The site on this type II toxin-antitoxin system RelE/ParE family toxin, from a Bacteroidota bacterium, posed a problem of mixed chemistry. Its largely helical surface put aliphatic and aromatic side chains, which favor burial, beside lysines and carboxylates, which are costly to bury without a polar partner. The binder facing it was a nanobody of 120 residues.

Target sequence: MAGIKDIIWTDKSKNDLKNIYEFISYTVNEKKVFDTISKIIEKVEILYKTPKAGQREPKFEELKKEYRRLIEQHCKIVYHIMEDPVYINRVFDSRQNPGKLTIK

Starting nanobody: QVQLVESGGGLVQAGGSLRLSCAASGSPLFLLTMGWYRQAPGKQREVVATSSLGGHTKYADSVKGRFTISRDNDKNTVDLQMNNLKPEDTADYYCRAELLIPIGPDDDYWGQGTQVTVSS

A model of the two together, with the target as the first chain:
């Protein structure tokens, strides 16, 4: 697959990042928050050249889309691939809530 | 709030160069995409160049090889070096920034614009 032109963060994934930001800001410091979020973004940016870098995420295969995941430290980044672009669906921090994942 | 302030526009002869600069201020936690758009008289606003937070750049076909976008994440600035300018590059140029972590209902911000005029 040739590289993709666009990566779209869904409203849900942006809200996930907001929740991670707020949680870490309350418990640690702003430098740690910045580092954590920056590493997540850097991991996602790999998808411009290698959109299939993440492992398949069969948990959502019933939705008839190619869902994959990337792991950055304690965070799971769930995304799916259309023809172009790639959509970042969710960012889960395993330390906050290990409960059931949903796309919606 | 995020405020975007553009500078560097002006009048230049064809074949010349200009450098546009955009600085973001206020409370910009993470600016995902920053970029430059332009609108010529009687036309729709079009994308010129964008830079992702991680340094991925995109250019309109009409400016590839002539324009270079650069971004400084520490200063929250994005610059557009415009070389070999042509009369068809004449337009109002607008800085745009998209927030990754929304502060309110909006995650998309625009500057007021800077005019570029390229004379033959």
């Amino acid at each position: 697959m040739a590289g993709i032109k666009d990566i779209i963060w869904t409203d849900k994934s942006k809200n996930d990042l907001k929740n991670i930001y707020e949680f870490i800001s309350y418990t640690v410091n702003e430098k740690k928050v910045f580092d954590t979020i920056s590493k997540i973004i850097e991991k996602v940016e790999i998808l411009y050249k290698t959109p299939k870098a993440g492992q398949r995420e069969p948990k959502f295969e019933e939705l008839k889309k190619e869902y994959r995941r990337l792991i950055e430290q304690h965070c799971k980044i769930v995304y799916h691939i259309m023809e172009d672009p790639v959509y970042i669906n969710r960012v889960f921090d395993s330390r906050q809530n290990p409960g059931k994942l949903t796309i919606k | 709030q995020v405020q975007l302030v553009e500078s560097g526009g002006g009048l230049v002869q064809a074949g010349g160069s200009l450098r546009l600069s955009c600085a973001a201020s206020g409370s910009p936690l993470f600016l995902l995409t920053m970029g430059w758009y332009r609108q010529a008289p009687g036309k729709q606003r079009e994308v010129v160049a964008t830079s992702s937070l991680g340094g991925h750049t995109k250019y309109a076909d009409s400016v590839k090889g002539r324009f270079t976008i650069s971004r400084d994440n520490d200063k929250n600035t994005v610059d557009l070096q415009m070389n070999n300018l042509k009369p068809e590059d004449t337009a109002d140029y607008y800085c745009r920034a998209e927030l990754l972590i929304p502060i309110g209902p909006d995650d998309d911000y625009w500057g007021q614009g800077t005019q570029v005029t390229v004379s033959s």

Every structure here was a model, and every effect on binding was predicted by evaluating those modelled interfaces, with nothing measured. Residues are numbered sequentially along each chain, without an antibody numbering scheme.

In the starting model, the nanobody's CDR1 laid L29 against the toxin's Y21, F30 against F34, I37 and I41, and L32 against W9. From CDR2, S52 hydrogen-bonded to the toxin's E45, S52 and H56 met Y48, L53 met I41, and K58 formed a salt bridge with D6. From CDR3, L100 reached the toxin's W9, L17 and I41, I101 lay along K18 and Y21, and both E98 and D107 paired with K14. Each design was compared with the working design, the best found up to that point, and all substitutions were in the nanobody.

The first design, H56R+I103G, had a much lower predicted affinity than the start. H56 had rested against the toxin's Y48, while I103 in CDR3 had no consistent partner. Arginine replaced a compact ring with a long, charged chain, and glycine could have loosened the loop. The variant could not be placed reliably on the toxin, so both explanations remained conjecture.

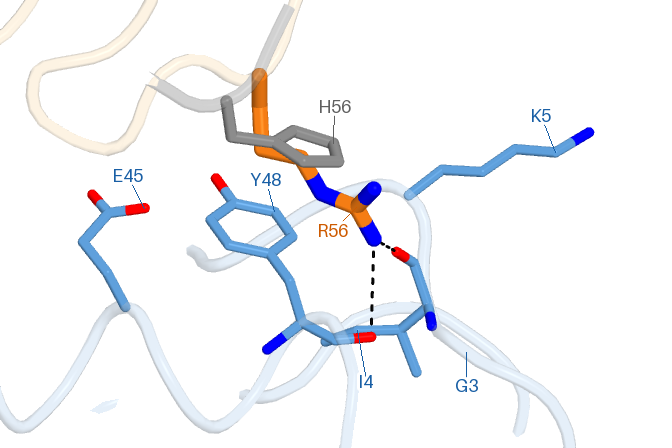
H56R is shown near the toxin's I4, K5, E45 and Y48, with the old side chain gray, the new one orange and target residues blue, as in all the close-ups. Throughout, dashed lines are the polar contacts of just the one model drawn; only those that persist from model to model count as bonds in the text.

With G54T+H56R+E98D+I101L, predicted affinity was lower. G54 in CDR2 had only grazed the toxin's E45, but the other substitutions altered the contact with Y48, shortened the acid paired with K14 and reshaped the side chain against K18 and Y21. No dependable complex emerged. H56R was common to both designs so far, which made it a suspect without isolating it.

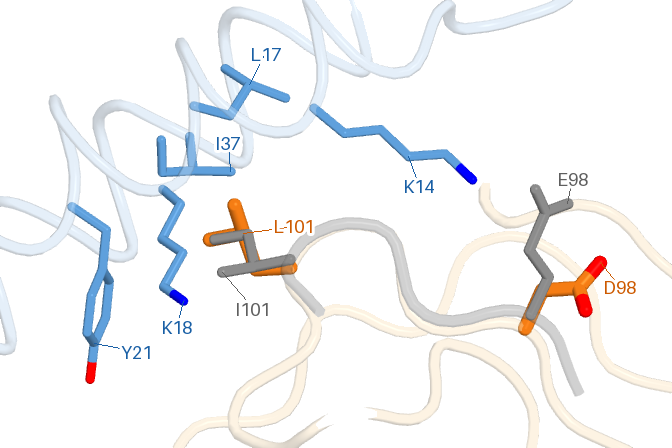
I101L and E98D are shown with the toxin's K14, L17, K18 and Y21.

G55S+L100S lowered predicted affinity sharply. G55 in CDR2 had been at the fringe of the toxin's E45, whereas L100 had bridged W9, L17 and I41. A small, polar serine would be expected to leave that hydrophobic patch poorly covered, although the binding geometry was too uncertain to confirm this.

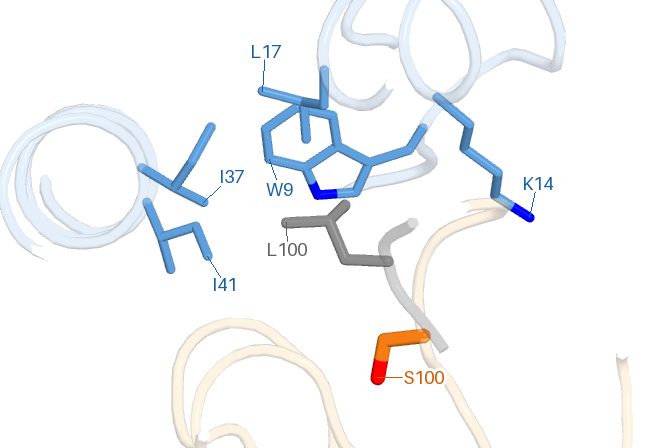
L100S is shown among the toxin's W9, K14, L17, I37 and I41.

L31Y+G54T+E98D+I101V gave a higher predicted affinity and became the working design. The clearest change was at position 54, where threonine lay against the toxin's E42 and E45 and hydrogen-bonded to E45 through both side chain and backbone. The backbone of neighboring L53 also gained a bond to E45. A carboxylate is well served by such a cluster of donors, so this was the likeliest source of the gain.

The other substitutions offered little visible help. Y31 in CDR1, like the leucine before it, had no regular contact, D98 lacked the salt bridge to the toxin's K14, and V101 only brushed K18. G54T and E98D had also appeared in the second design, so their net effect evidently depended on what accompanied them.

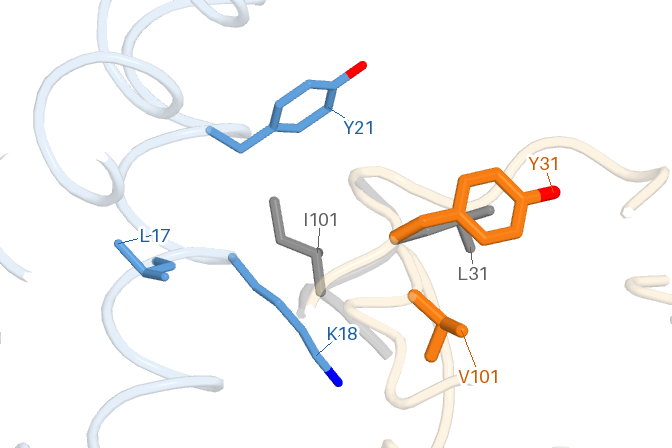
I101V and L31Y are shown with the toxin's L17, K18 and Y21.

Predicted affinity fell with S52E+D106T. Serine had hydrogen-bonded to the toxin's E45 and fitted against Y48, but glutamate kept only a glancing contact with Y48, and the backbone bonds from L53 and T54 to E45 disappeared too. Position 106 in CDR3 had no stable partner before or after. The simplest reading was that a larger, acidic residue beside E45 had disrupted the donors around it.

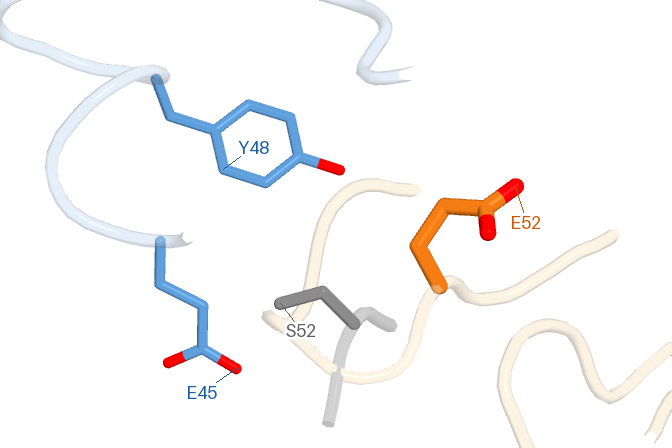
S52E is shown beside the toxin's E45 and Y48.

L29N+L53V+K58Q+G104D also came out lower in predicted affinity, and the nanobody shifted on the toxin. V53 met the toxin's F34 and I41 but lacked leucine's backbone bond to E45. Q58 exchanged the D6 salt bridge for a hydrogen bond to the K5 backbone, position 29 traded a faint contact with F34 for one with Y21, and position 104 in CDR3 stayed uninvolved. The nanobody's L100 gained Y21, but S52 left Y48 and T54 lost its packing and backbone bond with E45, suggesting that a looser CDR2 outweighed the new contacts.

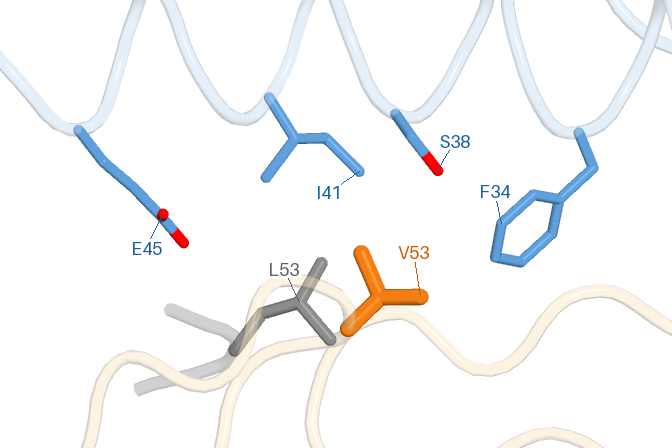
L53V is shown with the toxin's F34, S38, I41 and E45.

For K58D+L100Q, predicted affinity was far lower and the complex was poorly defined. Aspartate put a negative charge where lysine had paired with the toxin's D6. Glutamine put an amide where L100, in this working design, had lain against L17 and K14. Either charge repulsion or the loss of nonpolar contact could have been responsible.

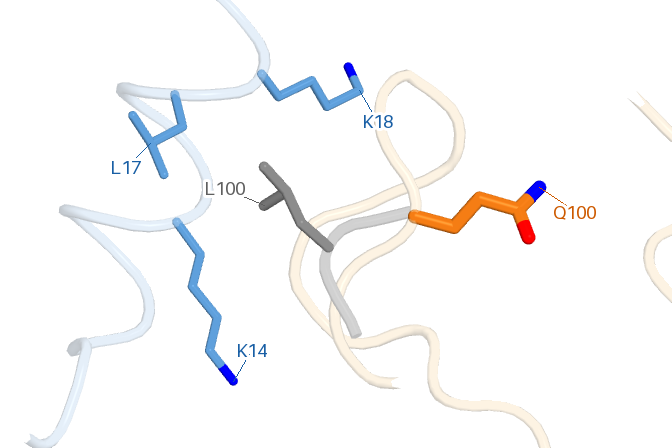
L100Q is shown near the toxin's K14, L17 and K18.

S52M+L99Y+L100F+D106S brought a large drop in predicted affinity, again without a trustworthy model. L99 and D106 in CDR3 had made no lasting contacts. Methionine removed the hydroxyl that S52 offered the toxin's E45, and phenylalanine kept position 100 hydrophobic while making it bulkier and more rigid beside K14 and L17. Added nonpolar bulk did not help in this combination.

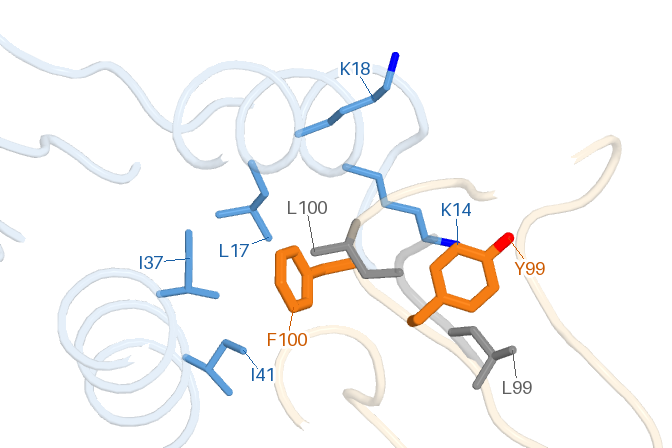
L100F and L99Y are shown with the toxin's K14, L17, K18, I37 and I41.

The pair F30L+S52I left predicted affinity much lower. The F30 ring had spread across the toxin's F34, I37, S38 and I41, a broad surface that leucine would probably cover less fully. Isoleucine at 52 had no side-chain donor for E45. With two well-connected residues changed and no credible placement, their effects could not be separated.

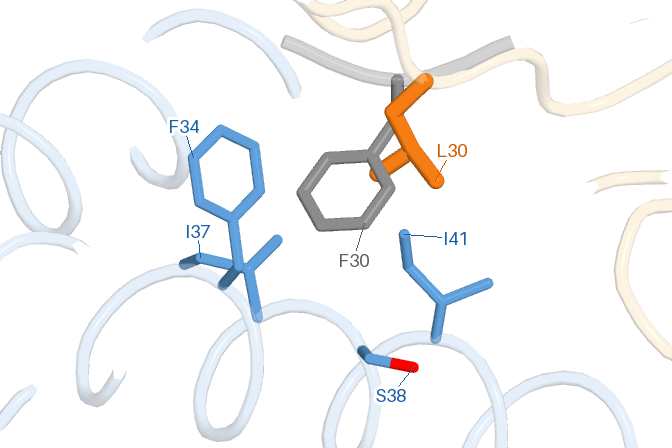
F30L is shown with the toxin's F34, I37, S38 and I41, with the variant laid onto the earlier design's pose.

A steep fall in predicted affinity followed L29I+L100Q. The first substitution was conservative and affected a residue that merely skimmed the toxin's F34. The second again removed the leucine lying against K14 and L17. Although the new contacts could not be established, the recurrence of L100Q pointed toward position 100.

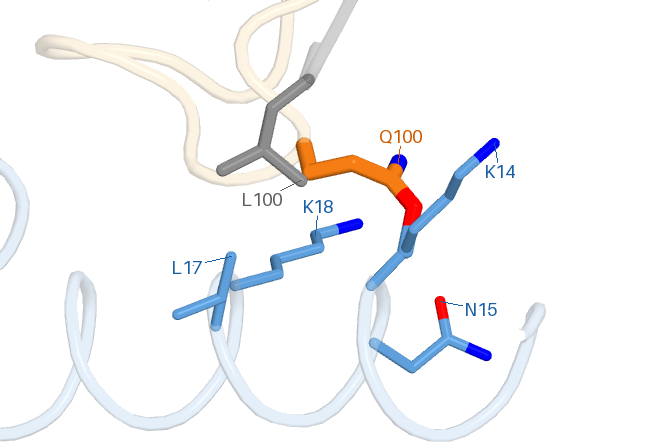
L100Q is shown beside the toxin's K14, N15, L17 and K18.

L29W+L100E reduced predicted affinity. Tryptophan made fuller contact than L29 had, reaching the toxin's Y21 as well as F34. E100 met W9 in place of K14 and L17, and formed no salt bridge with the lysine. Plausibly, an unpaired charge in hydrophobic surroundings cost more than the added aromatic contact returned.

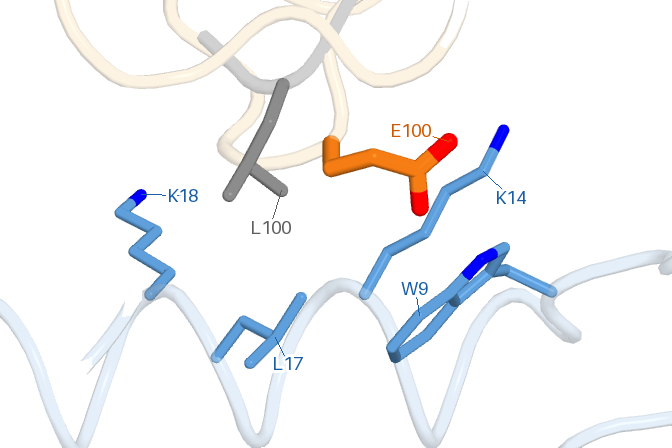
L100E is shown with the toxin's W9, K14, L17 and K18.

K58Q+D98T left predicted affinity essentially unchanged, and the working design was retained. Glutamine again replaced the salt bridge to the toxin's D6 with a hydrogen bond to the K5 backbone, while neither aspartate nor threonine at 98 had a persistent partner. Unless the two effects cancelled, a neutral donor could stand in for lysine at 58, and position 98 did not need its charge in this setting.

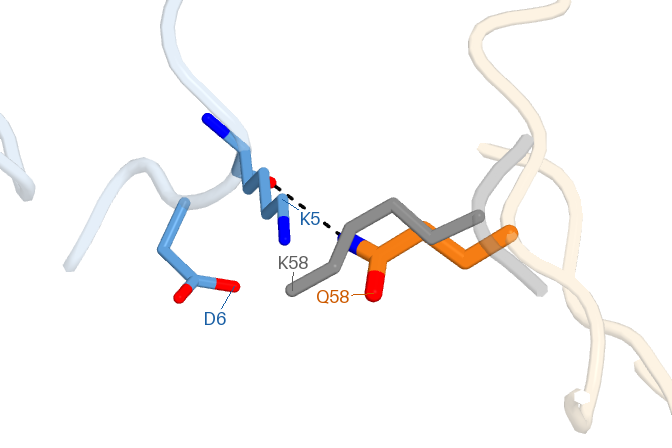
K58Q is shown with the toxin's K5 and D6.

Predicted affinity rose with L53P+L99N, and both were carried forward. Proline kept the contact with the toxin's I41 but, lacking an amide hydrogen, gave up the backbone bond to E45. N99 lightly touched K14, where leucine had had no regular partner. Elsewhere, the nanobody's Y31 settled against F34 and I37, F30 exchanged I37 for E42, and L100 left L17, now sitting against W9 and I41. Proline may have stiffened CDR2 in a useful shape, and CDR1 now appeared better seated, but neither substitution was tested alone.

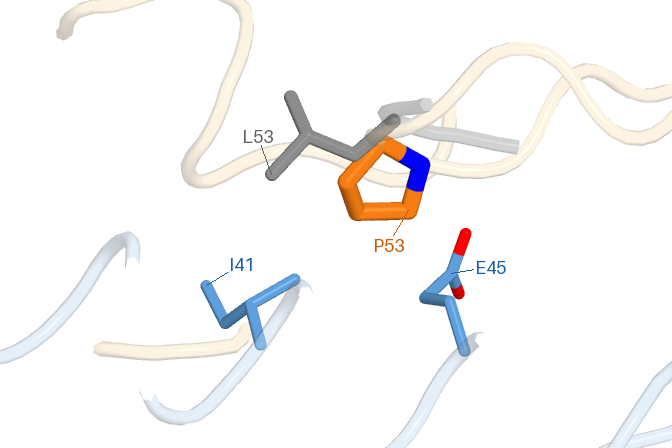
L53P is shown against the toxin's I41 and E45.

S52N+K58L+L100Q+D107E was far below the new working design in predicted affinity. These substitutions enlarged the serine bonded to the toxin's E45, removed the charge paired with D6, made the residue against W9 and I41 polar, and lengthened the acid near K14 and D11. The model settled on no convincing arrangement, and any of these could have contributed.

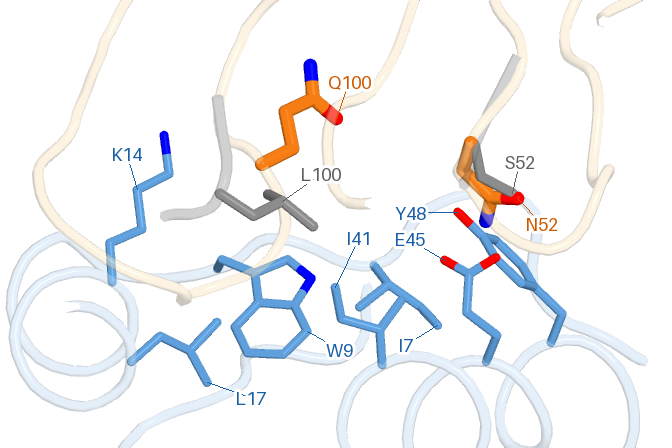
L100Q and S52N are shown with the toxin's W9, L17, I41, E45 and Y48, with the variant superposed on the earlier design's pose.

I103D+D107S raised predicted affinity and was adopted as the working design. D107 had formed a salt bridge with the toxin's K14 but had also sat close to the like charge of D11. Serine kept a hydrogen bond to K14 without that repulsion, a reasonable explanation for the gain. I103 had by then come to rest against Y21, and aspartate gave up that contact, so any benefit from D103 was not apparent at the interface. The nanobody's K58 also lost some packing against D6.

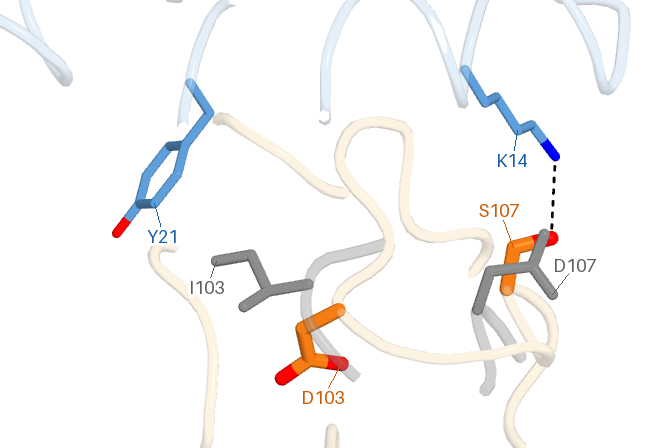
D107S and I103D are shown with the toxin's K14 and Y21.

With T54N+V101W, predicted affinity dropped a long way. T54 had supplied hydrogen bonds to the toxin's E45 and contact with E42, while V101 now fitted against L17 and Y21. Asparagine can donate hydrogen bonds but has a different reach and shape, and tryptophan might have crowded the helix. The complex was too ill-defined to distinguish these possibilities.

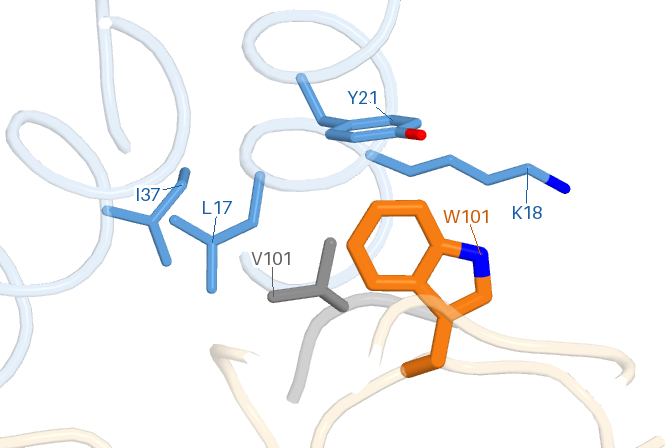
V101W is shown near the toxin's L17, K18, Y21 and I37.

S52H+P53K+H56F+L100W likewise had a much lower predicted affinity. It enlarged the serine at the toxin's E45, replaced the proline against I41 and E45 with a flexible cation, removed the polar atoms from the ring against Y48, and put an indole where leucine had met W9 and I41. Crowding was plausible, though no reliable geometry was available to show it.

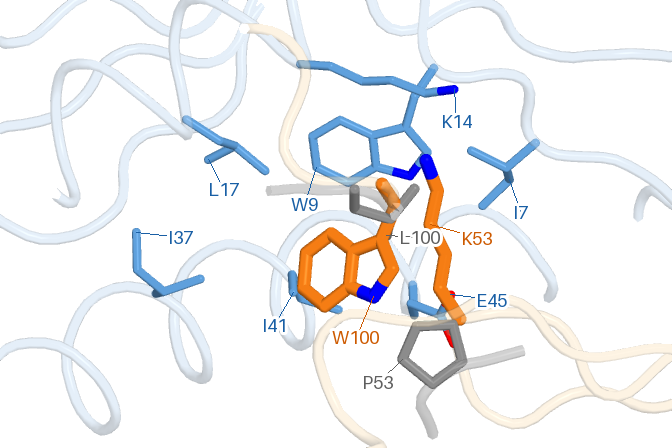
L100W and P53K are shown with the toxin's W9, L17, I41 and E45, with the variant placed on the earlier design's pose.

P28V+Y31L+S52K+N99W produced a large decrease in predicted affinity and no well-defined complex. In CDR1, P28 had met the toxin's F34, and Y31 had spanned Y21, F34 and I37, which leucine might cover less well. Tryptophan added bulk where N99 had just reached K14. Lysine at 52 was opposite in charge to E45, but may have been too long to bond as serine had.

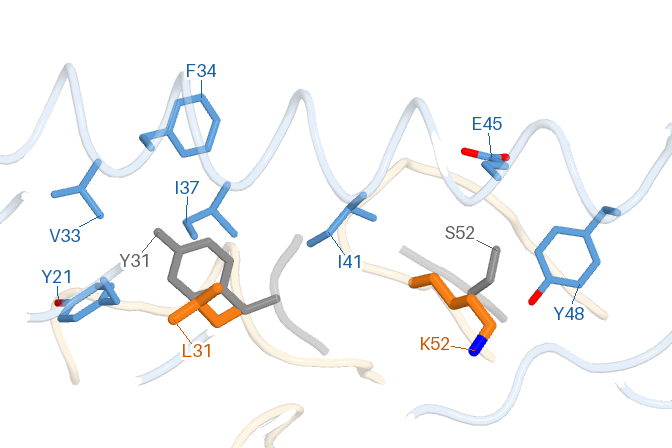
Y31L and S52K are shown with the toxin's Y21, F34, I37, E45 and Y48.

The best design overall therefore carried L31Y+L53P+G54T+E98D+L99N+I101V+I103D+D107S. Its predicted affinity was far higher than that of the start, and its interface was modelled with confidence. In that model the toxin's K14 was engaged by the nanobody's D98 through a salt bridge, as well as by P102 and S107.

Final nanobody: QVQLVESGGGLVQAGGSLRLSCAASGSPLFYLTMGWYRQAPGKQREVVATSSPTGHTKYADSVKGRFTISRDNDKNTVDLQMNNLKPEDTADYYCRADNLVPDGPDSDYWGQGTQVTVSS

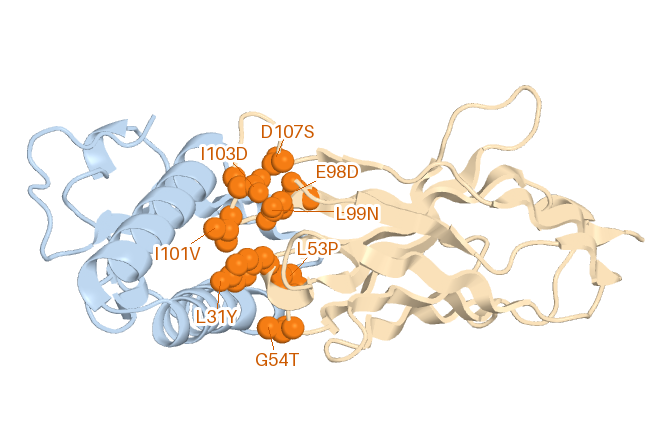
The whole final complex is shown with the target pale blue, the binder pale orange and the side chains that differ from the start as orange spheres.

Taken together, the predictions favored nonpolar cover for the toxin's hydrophobic face: aromatic rings at nanobody positions 30 and 31 over F34, I37 and I41, leucine at 100 against W9 and I41, and a compact valine at 101 against L17 and Y21. Around the toxin's E45 they favored the small hydroxyl-bearing S52 and T54, with proline between them and H56 against Y48. At the charged margins, lysine or glutamine served at 58 near the toxin's K5 and D6, and a neutral serine at 107 suited K14 with D11 nearby.

The predictions argued against larger residues at 52, polar or bulky aromatic replacements for L100, arginine at 56, and an acid facing the toxin's D6 or D11. Because substitutions always came in groups, these preferences were inferences, best supported at 52 and 100, where every design that replaced the original residue had a lower predicted affinity.